Mutational analysis of a minibinder against a zeta toxin family protein

The target, a zeta toxin family protein from Eubacteriales or possibly one domain of it, has the sequence MKTCTIIGGIDGVGKSSLLGVLRAVRTDLGLVVDEKEKAASERIETALKDGINFSYETTLHGEFSKELCRRAKDAGYTVRLYYVGLDSVDENLLRIKNRAKNSGANSVCQEVQNQYAHRIDDLTVILPYCDYADFYDNYNGFVLVAQKDDGHIEPVGDYHPQWIIKLLATVK

The starting design, a 76-residue minibinder, has the sequence QARSPRDQLKDAALQAFLAILRRFRDSDDDDDDDDDDDEEILRIAMRFLRRIVRRFEKSDDDDDIEREIDFLRRLQ

Predicted starting complex, target first:
């Protein structure tokens, strides 16, 4: 079984930290690519052509990311999503401002706000192609708040952040 | 379409480790004295969970896998 793993969420949400834990417990991540790498699309295209497992860390806000899930599905991959979200962008912006002191903080913050504004729509585009999805909130550490199995997204646990409530209302 | 027992084991190991990380995140205002000990505990926990996942990757005993899933879920 060949697997495409998507690690999704807006910048500053904690995707890299979740990926770090995933690398320790899953052996099927394959070639791990971050969308911000200069050769990211070429590496993904090669993995698709060769039929090898790969993982893609992405904001989901871009045409390549939106088409990748469909293309992997069409190529016979099992598509697995790990998504990280937050109800407020303020924490993301603080983390980004601290990192971007020497690199034009205003334009980076505007891009993060743009990703935030589109986060549910971006998710809705790719979810039909995801065979499995795990949704984490990261306000105070990673908490699983919903899962997609068998074509359905169900809440998990007792914590229901507003972005999950909105997502469930939108995909129904 | 249901997740395989082996995938459920990997998911349970992930959830167990994330629960451990949340406990350390909740105490991230601690002084600097304990940071090395916390990192060592996390490294030991990750090795333990990884060994469990690898031990059962080739197992064909679904009842044994289910017992291990139940154990990992209790760590959460």
């Amino acid at each position: 079984m060949k697997t495409c793993t998507i690690i999704g969420g807006i910048d500053g949400v904690g995707k890299s930290s979740l990926l770090g834990v995933l690398r320790a417990v899953r052996t099927d991540l394959g070639l791990v690519v971050d969308e911000k790498e200069k050769a990211a699309s070429e590496r993904i295209e090669t993995a698709l052509k060769d039929g090898i497992n790969f993982s893609y860390e992405t904001t989901l806000h871009g045409e390549f990311s939106k088409e990748l899930c469909r293309r992997a599905k069409d190529a016979g991959y099992t598509v697995r999503l790990y998504y990280v979200g937050l109800d407020s962008v303020d924490e993301n912006l603080l983390r980004i401002k601290n990192r971007a002191k020497n690199s034009g903080a205003n334009s980076v913050c505007q891009e993060v706000q743009n990703q935030y504004a589109h986060r549910i729509d971006d998710l809705t585009v790719i979810l039909p192609y995801c065979d499995y999805a795990d949704f984490y909130d990261n306000y105070n550490g990673f908490v699983l708040v919903a899962q997609k199995d068998d074509g359905h997204i169900e809440p998990v646990g007792d914590y229901h952040p507003q972005w999950i409530i909105k997502l469930l209302a939108t995909v129904k | 379409q249901a997740r395989s027992p082996r995938d459920q084991l990997k998911d349970a190991a992930l959830q167990a480790f994330l629960a451990i990380l949340r406990r350390f995140r909740d105490s991230d205002d601690d002084d600097d004295d304990d940071d090395d000990d916390d990192e060592e505990i996390l490294r030991i926990a990750m090795r333990f969970l990884r060994r469990i996942v690898r031990r059962f990757e080739k197992s064909d005993d679904d009842d044994d896998i289910e017992r291990e899933i139940d154990f990992l879920r209790r760590l959460q």

The site spans a target helix bearing L18, V21, A24 and V25, the following loop residues R26 and T27, and neighbouring strands and loops that include R80 and the stretch from Y132 to D150. The binder meets it with its N-terminal loop, its first helix and part of its second. All structures and binding effects here are model predictions, and experiments might show otherwise. Each mutant is compared with the parent, the best design so far, and mutations always refer to the binder.

Q1E+R3K+D11R+F17V likely makes a far looser binder than the parent. The mutant cannot be placed reliably on the target. In the parent, R3 forms salt bridges with target D134 and D149, D11 pairs with target R26, and F17 rests against target V21. Reversing the charge beside R26 and replacing the arginine are both plausible costs, but their effects cannot be separated.

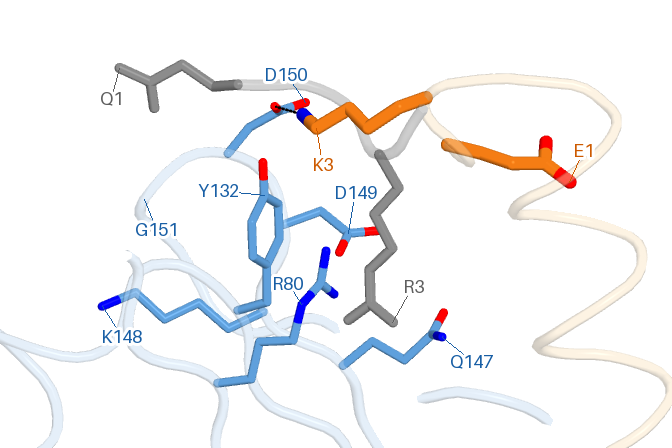
R3K and Q1E near target Y132, D149 and D150, with old side chains in gray, new ones in orange and target residues in blue. Throughout, dashed lines are the polar contacts of just the one model drawn; the description keeps to bonds found in a majority of the models.

For K10I+D11E+M46R+R50E, the prediction is essentially unchanged binding. I10 removes a positive charge beside target R26 and reaches V25, while E11 trades the R26 salt bridge for a hydrogen bond to target Q147. R46 and E50 still touch target A24, but lose the V21 contact and a backbone hydrogen bond, respectively. Gains and losses may cancel.

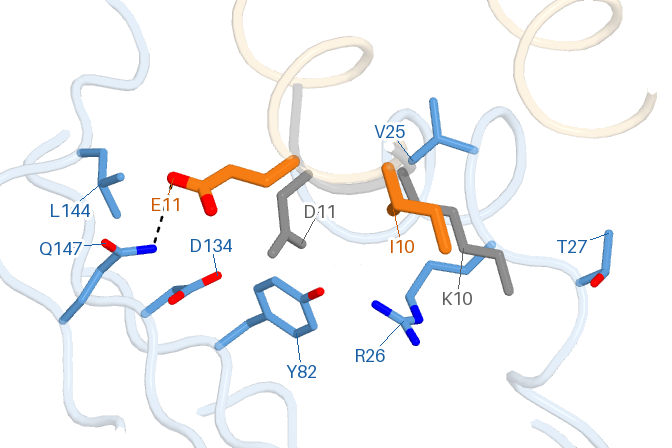
K10I and D11E with target V25, R26 and Q147.

D26N+E57K seems, in the model, to hurt binding. N26 keeps the hydrogen bond to target N140, whereas K57 touches target T27 without hydrogen bonding to it. Binder Q15 also loses its bond to target Y136. These small changes do not clearly explain the decline.

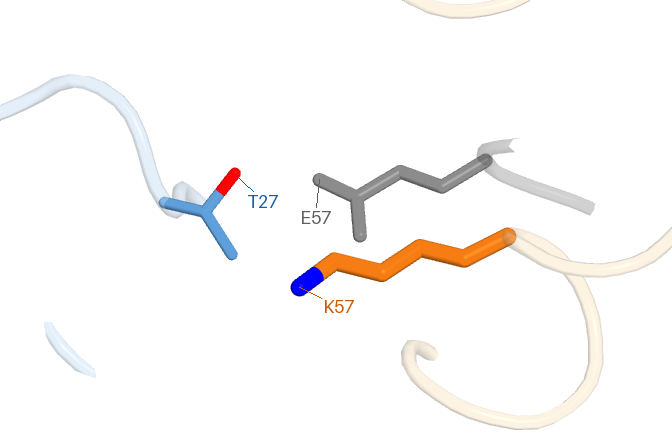
E57K beside target T27.

R3Y alone is expected to loosen binding greatly, leaving no dependable bound arrangement. Arginine's guanidinium group can share hydrogen bonds among several acceptors, here target D134, D149 and the backbone of A133 and K148. A neutral tyrosine presumably cannot serve this acidic cluster as well.

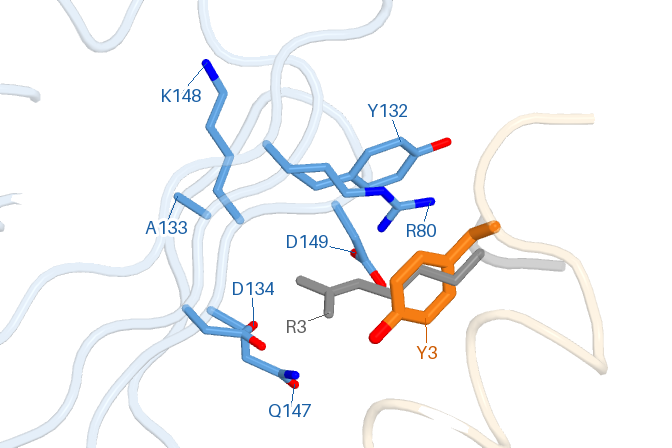
R3Y among target Y132, A133, D134, K148 and D149.

With F17Y+L18F, the predicted result is enhanced binding. Both positions lie in the first helix. Y17 keeps its contact with target V21, while F18 retains target Y136 and F142 and additionally reaches target L18 and V21. Binder L14 gains contact with Y136 as Q15 loses its hydrogen bond there. The larger ring probably fills this hydrophobic patch better, although neither mutation is tested alone. This mutant becomes the parent.

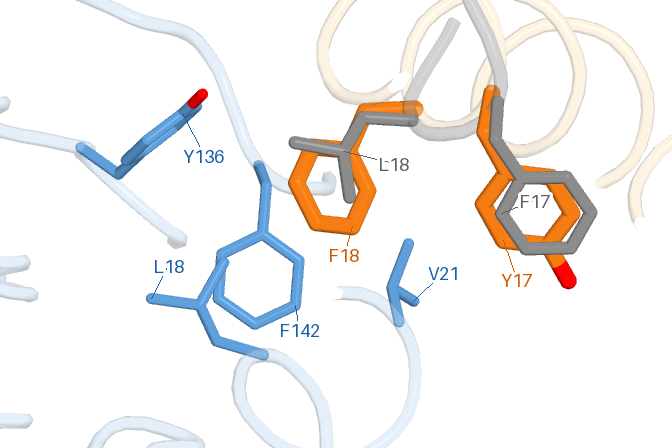
L18F and F17Y against target L18, V21, Y136 and F142.

Q1S appears neutral for predicted binding. The terminal serine keeps a backbone hydrogen bond to target D150 and adds bonds to Y132 and the D149 backbone. Bonds at a mobile chain end may be worth little, and the parent is retained.

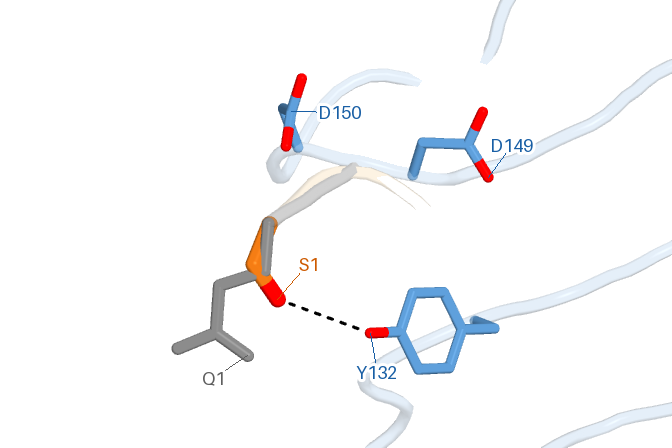
Q1S beside target Y132, D149 and D150.

R3K+D7N+F18V+V53I likely gives a much looser binder. Its position on the target is unresolved. The mutations replace the arginine at the acidic cluster, remove the charge with which D7 pairs with target R26 and R80, and shrink the ring at position 18; V53 only grazes target V25 in the parent. Any of the first three could be responsible.

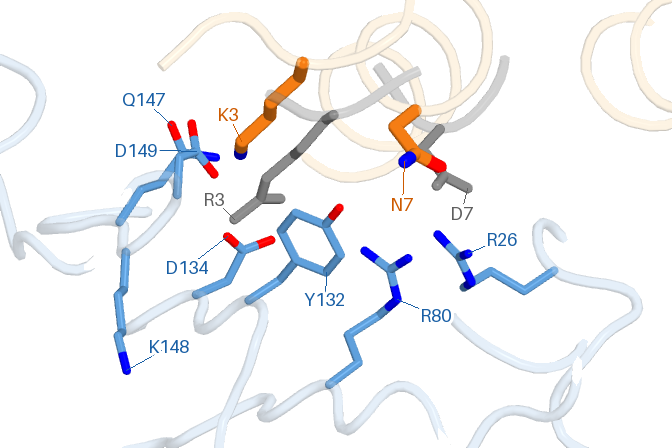
R3K and D7N, laid onto the parent's pose, with target R26, R80, D134 and D149.

The prediction for K10Q is stronger binding. In the first helix, K10 holds a positive charge close to target R26. The neutral glutamine lies along target V25, R26 and T27, hydrogen bonding to R26 and to both the side chain and backbone of T27. Binder E57 gives up its own bond to T27, while A13 gains contact with V25. Exchanging repulsion for an amide that both donates and accepts hydrogen bonds probably explains the gain, and K10Q is carried forward.

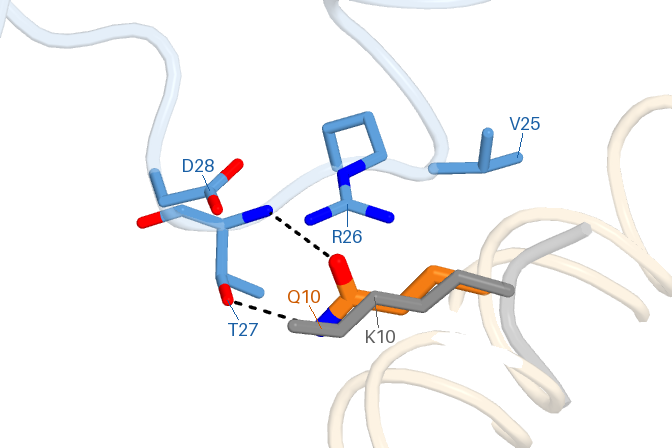
K10Q beside target V25, R26 and T27.

A2R+Q10K seems to weaken modelled binding. R2 gains contact with target D150, but the restored lysine again faces R26 and forfeits the glutamine's hydrogen bonds. This agrees with the preceding mutant, though a contribution from A2R cannot be excluded.

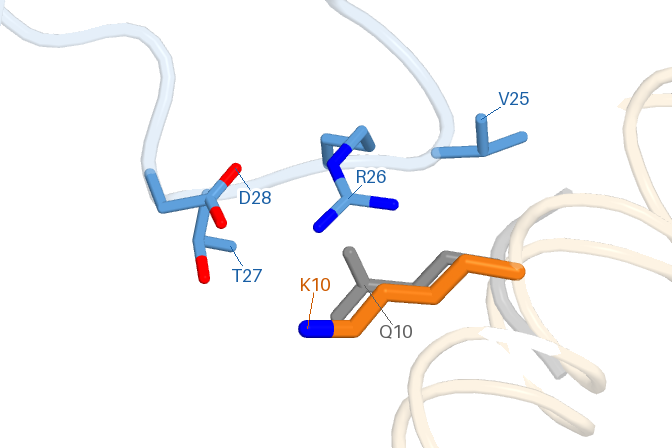
Q10K beside target V25, R26 and T27.

R3Y+D7E+A13S+V53N is predicted to bind more loosely than the parent. Y3 touches target Y132 and hydrogen bonds to D134, but the arginine's salt bridges and backbone bonds are gone. E7 still pairs with target R26 and R80. S13 and N53 put polar groups against hydrophobic target V25, and binder Q10 loses hold of T27. Given the earlier R3Y result, position 3 is a likely contributor.

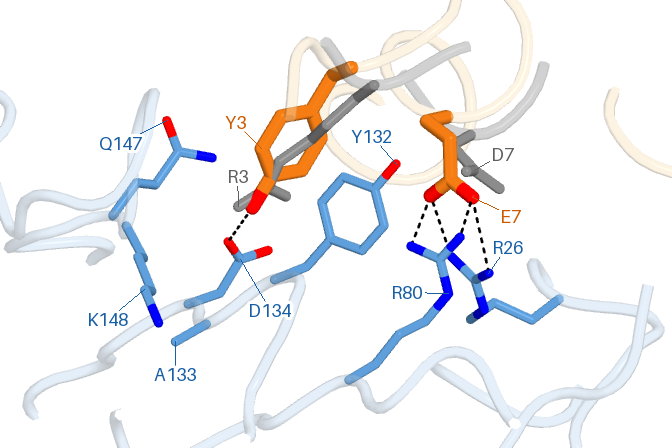
R3Y and D7E with target R26, R80, Y132 and D134.

For D11F, the model indicates no clear effect on binding. The aspartate, in the first helix, pairs with target R26 and hydrogen bonds to Y82, but sits near the like-charged D134. Phenylalanine instead leans against target L144 and Q147. New nonpolar contact and relief of repulsion may offset the lost polar bonds, and the parent stands.

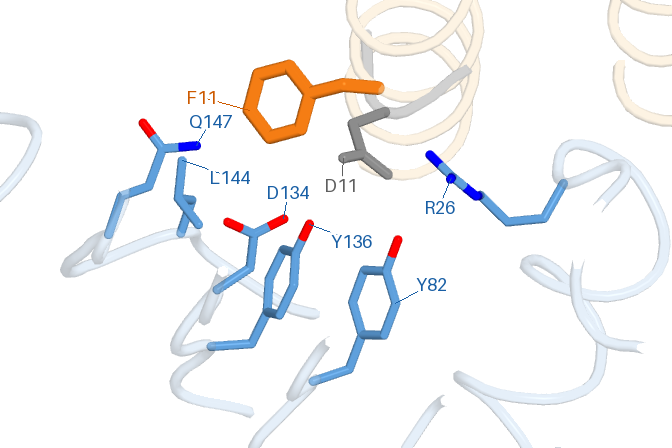
D11F among target R26, Y82, D134, L144 and Q147.

Q1S+A2T+D11F+L21R appears to improve predicted binding. Where A2 only brushes target Y132, T2 hydrogen bonds to Y132 and D149 through both its backbone and its hydroxyl, and touches D150. S1 also bonds to D149, while binder R3 loses that salt bridge. F11 lies against target D134 and L144, and R21 just reaches target S17 and F142. Since Q1S and D11F are each neutral alone, T2 is an attractive explanation, but R21 or the combination could matter. All four mutations pass into the new parent.

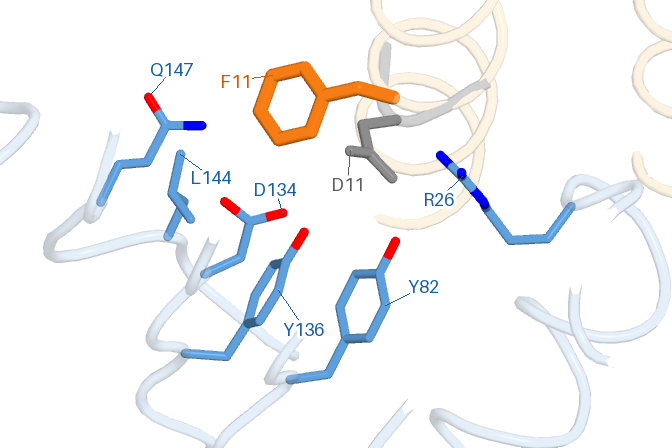
D11F with target D134, Y136 and L144.

F18Y+R25L+R50H+V53H likely loosens binding severely. No trustworthy complex emerges. In the parent, F18 occupies the hydrophobic patch, and R25, R50 and V53 touch target G141, A24 and V25, respectively. A hydroxyl in that patch or a histidine against V25 could be costly, but the cause remains uncertain.

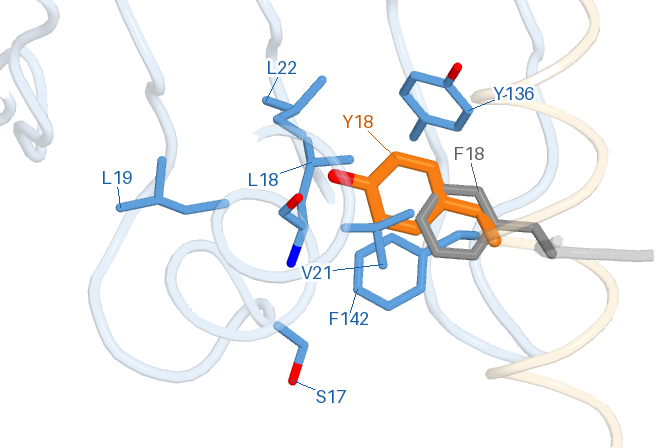
F18Y, laid onto the parent's pose, among target L18, V21, Y136 and F142.

With R50K, binding is predicted to stay about the same. Either side chain extends from the second helix to touch target A24, suggesting that the guanidinium group is dispensable here. The parent keeps R50.

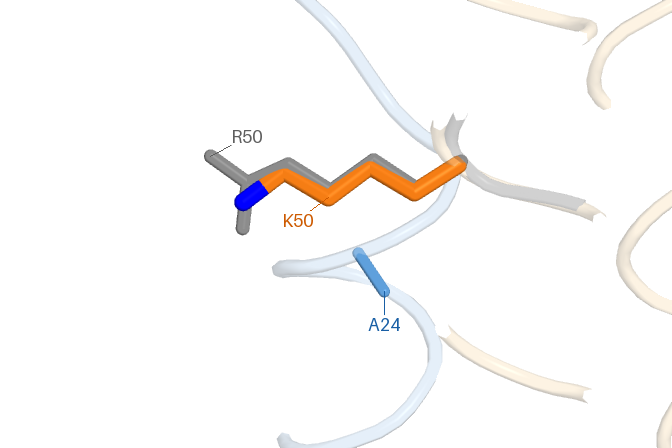
R50K beside target A24.

Q10S+L14F+F18N+R21Y seems to hurt binding in the model. The short S10 bonds to the backbone of target V25 but no longer reaches T27. F14 gains target L18 and Y136 while losing L22, and Y21 meets target G141. N18 scarcely contacts the patch that F18 fills. The losses at positions 10 and 18 plausibly outweigh the new aromatic contacts.

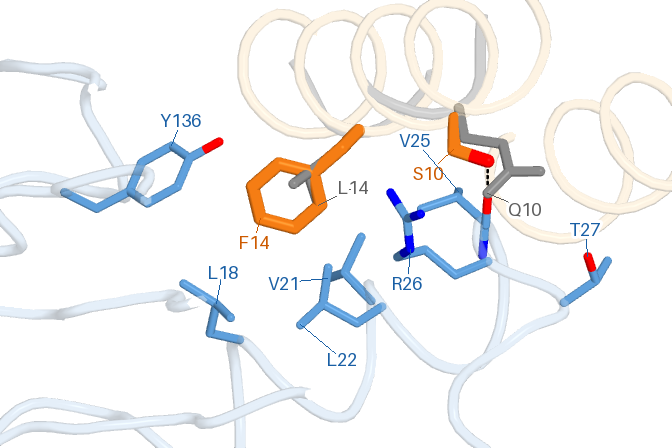
L14F and Q10S with target L18, V21, V25, R26, T27 and Y136.

T2Y+L49K is expected to make a far looser binder. The mutant has no well-defined placement. Tyrosine may be too bulky for the position where T2 bonds to target Y132 and D149. L49 has only marginal contact with target V25, but a lysine there could disturb the binder's own helical packing, so neither mutation can be singled out.

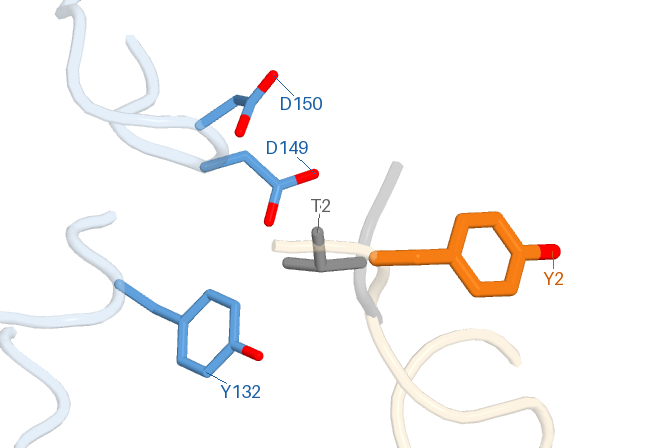
T2Y beside target Y132, D149 and D150.

For F11Q, the predicted effect is reduced binding. Glutamine hydrogen bonds to target D134 and Q147 but abandons L144. Elsewhere, binder Q10 loses its bond to the target T27 backbone and V53 loses contact with V25. The amide provides neither the ring's nonpolar surface nor the original aspartate's salt bridge, which may explain why it falls short. F11 is kept.

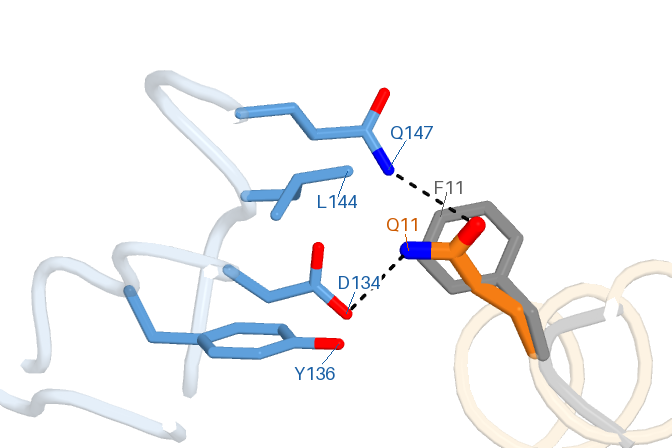
F11Q among target D134, L144 and Q147.

The best design overall carries Q1S+A2T+K10Q+D11F+F17Y+L18F+L21R. It is predicted to bind far better than the starting design, with a confidently modelled interface, and has the sequence STRSPRDQLQFAALQAYFAIRRRFRDSDDDDDDDDDDDEEILRIAMRFLRRIVRRFEKSDDDDDIEREIDFLRRLQ

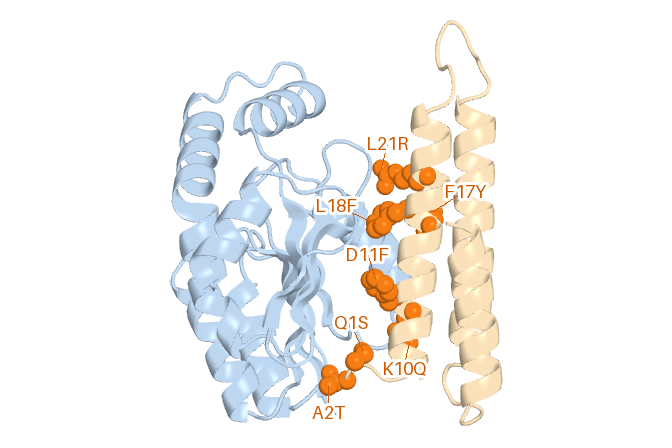
The final complex, with the target in pale blue, the binder in pale orange and side chains that differ from the start as orange spheres.

Taken together, the predictions favor a binder that engages this target through its N-terminal loop and first helix. They favor arginine at position 3 against target D134, an acid at position 7 between target R26 and R80, and glutamine at position 10 along target R26 and T27. Phenylalanine at position 18, flanked by L14 and Y17, suits the hydrophobic surface formed by target L18, V21, Y136 and F142, and binder R22 holds the target backbone at G141 and F142. Threonine at position 2 suits target Y132 and D149, although the support for positions 2, 7 and 18 comes only from combined mutations. At position 11, phenylalanine is preferred to glutamine and is about equal to aspartate when exchanged alone. Positions 1 and 50 tolerate the conservative changes tried.

The predictions argue most directly against tyrosine at position 3, lysine beside target R26 at position 10, and glutamine at position 11. More tentatively, they disfavor lysine at position 3, a bulky ring at position 2, smaller or more polar residues at position 18, and polar side chains at position 53 against target V25.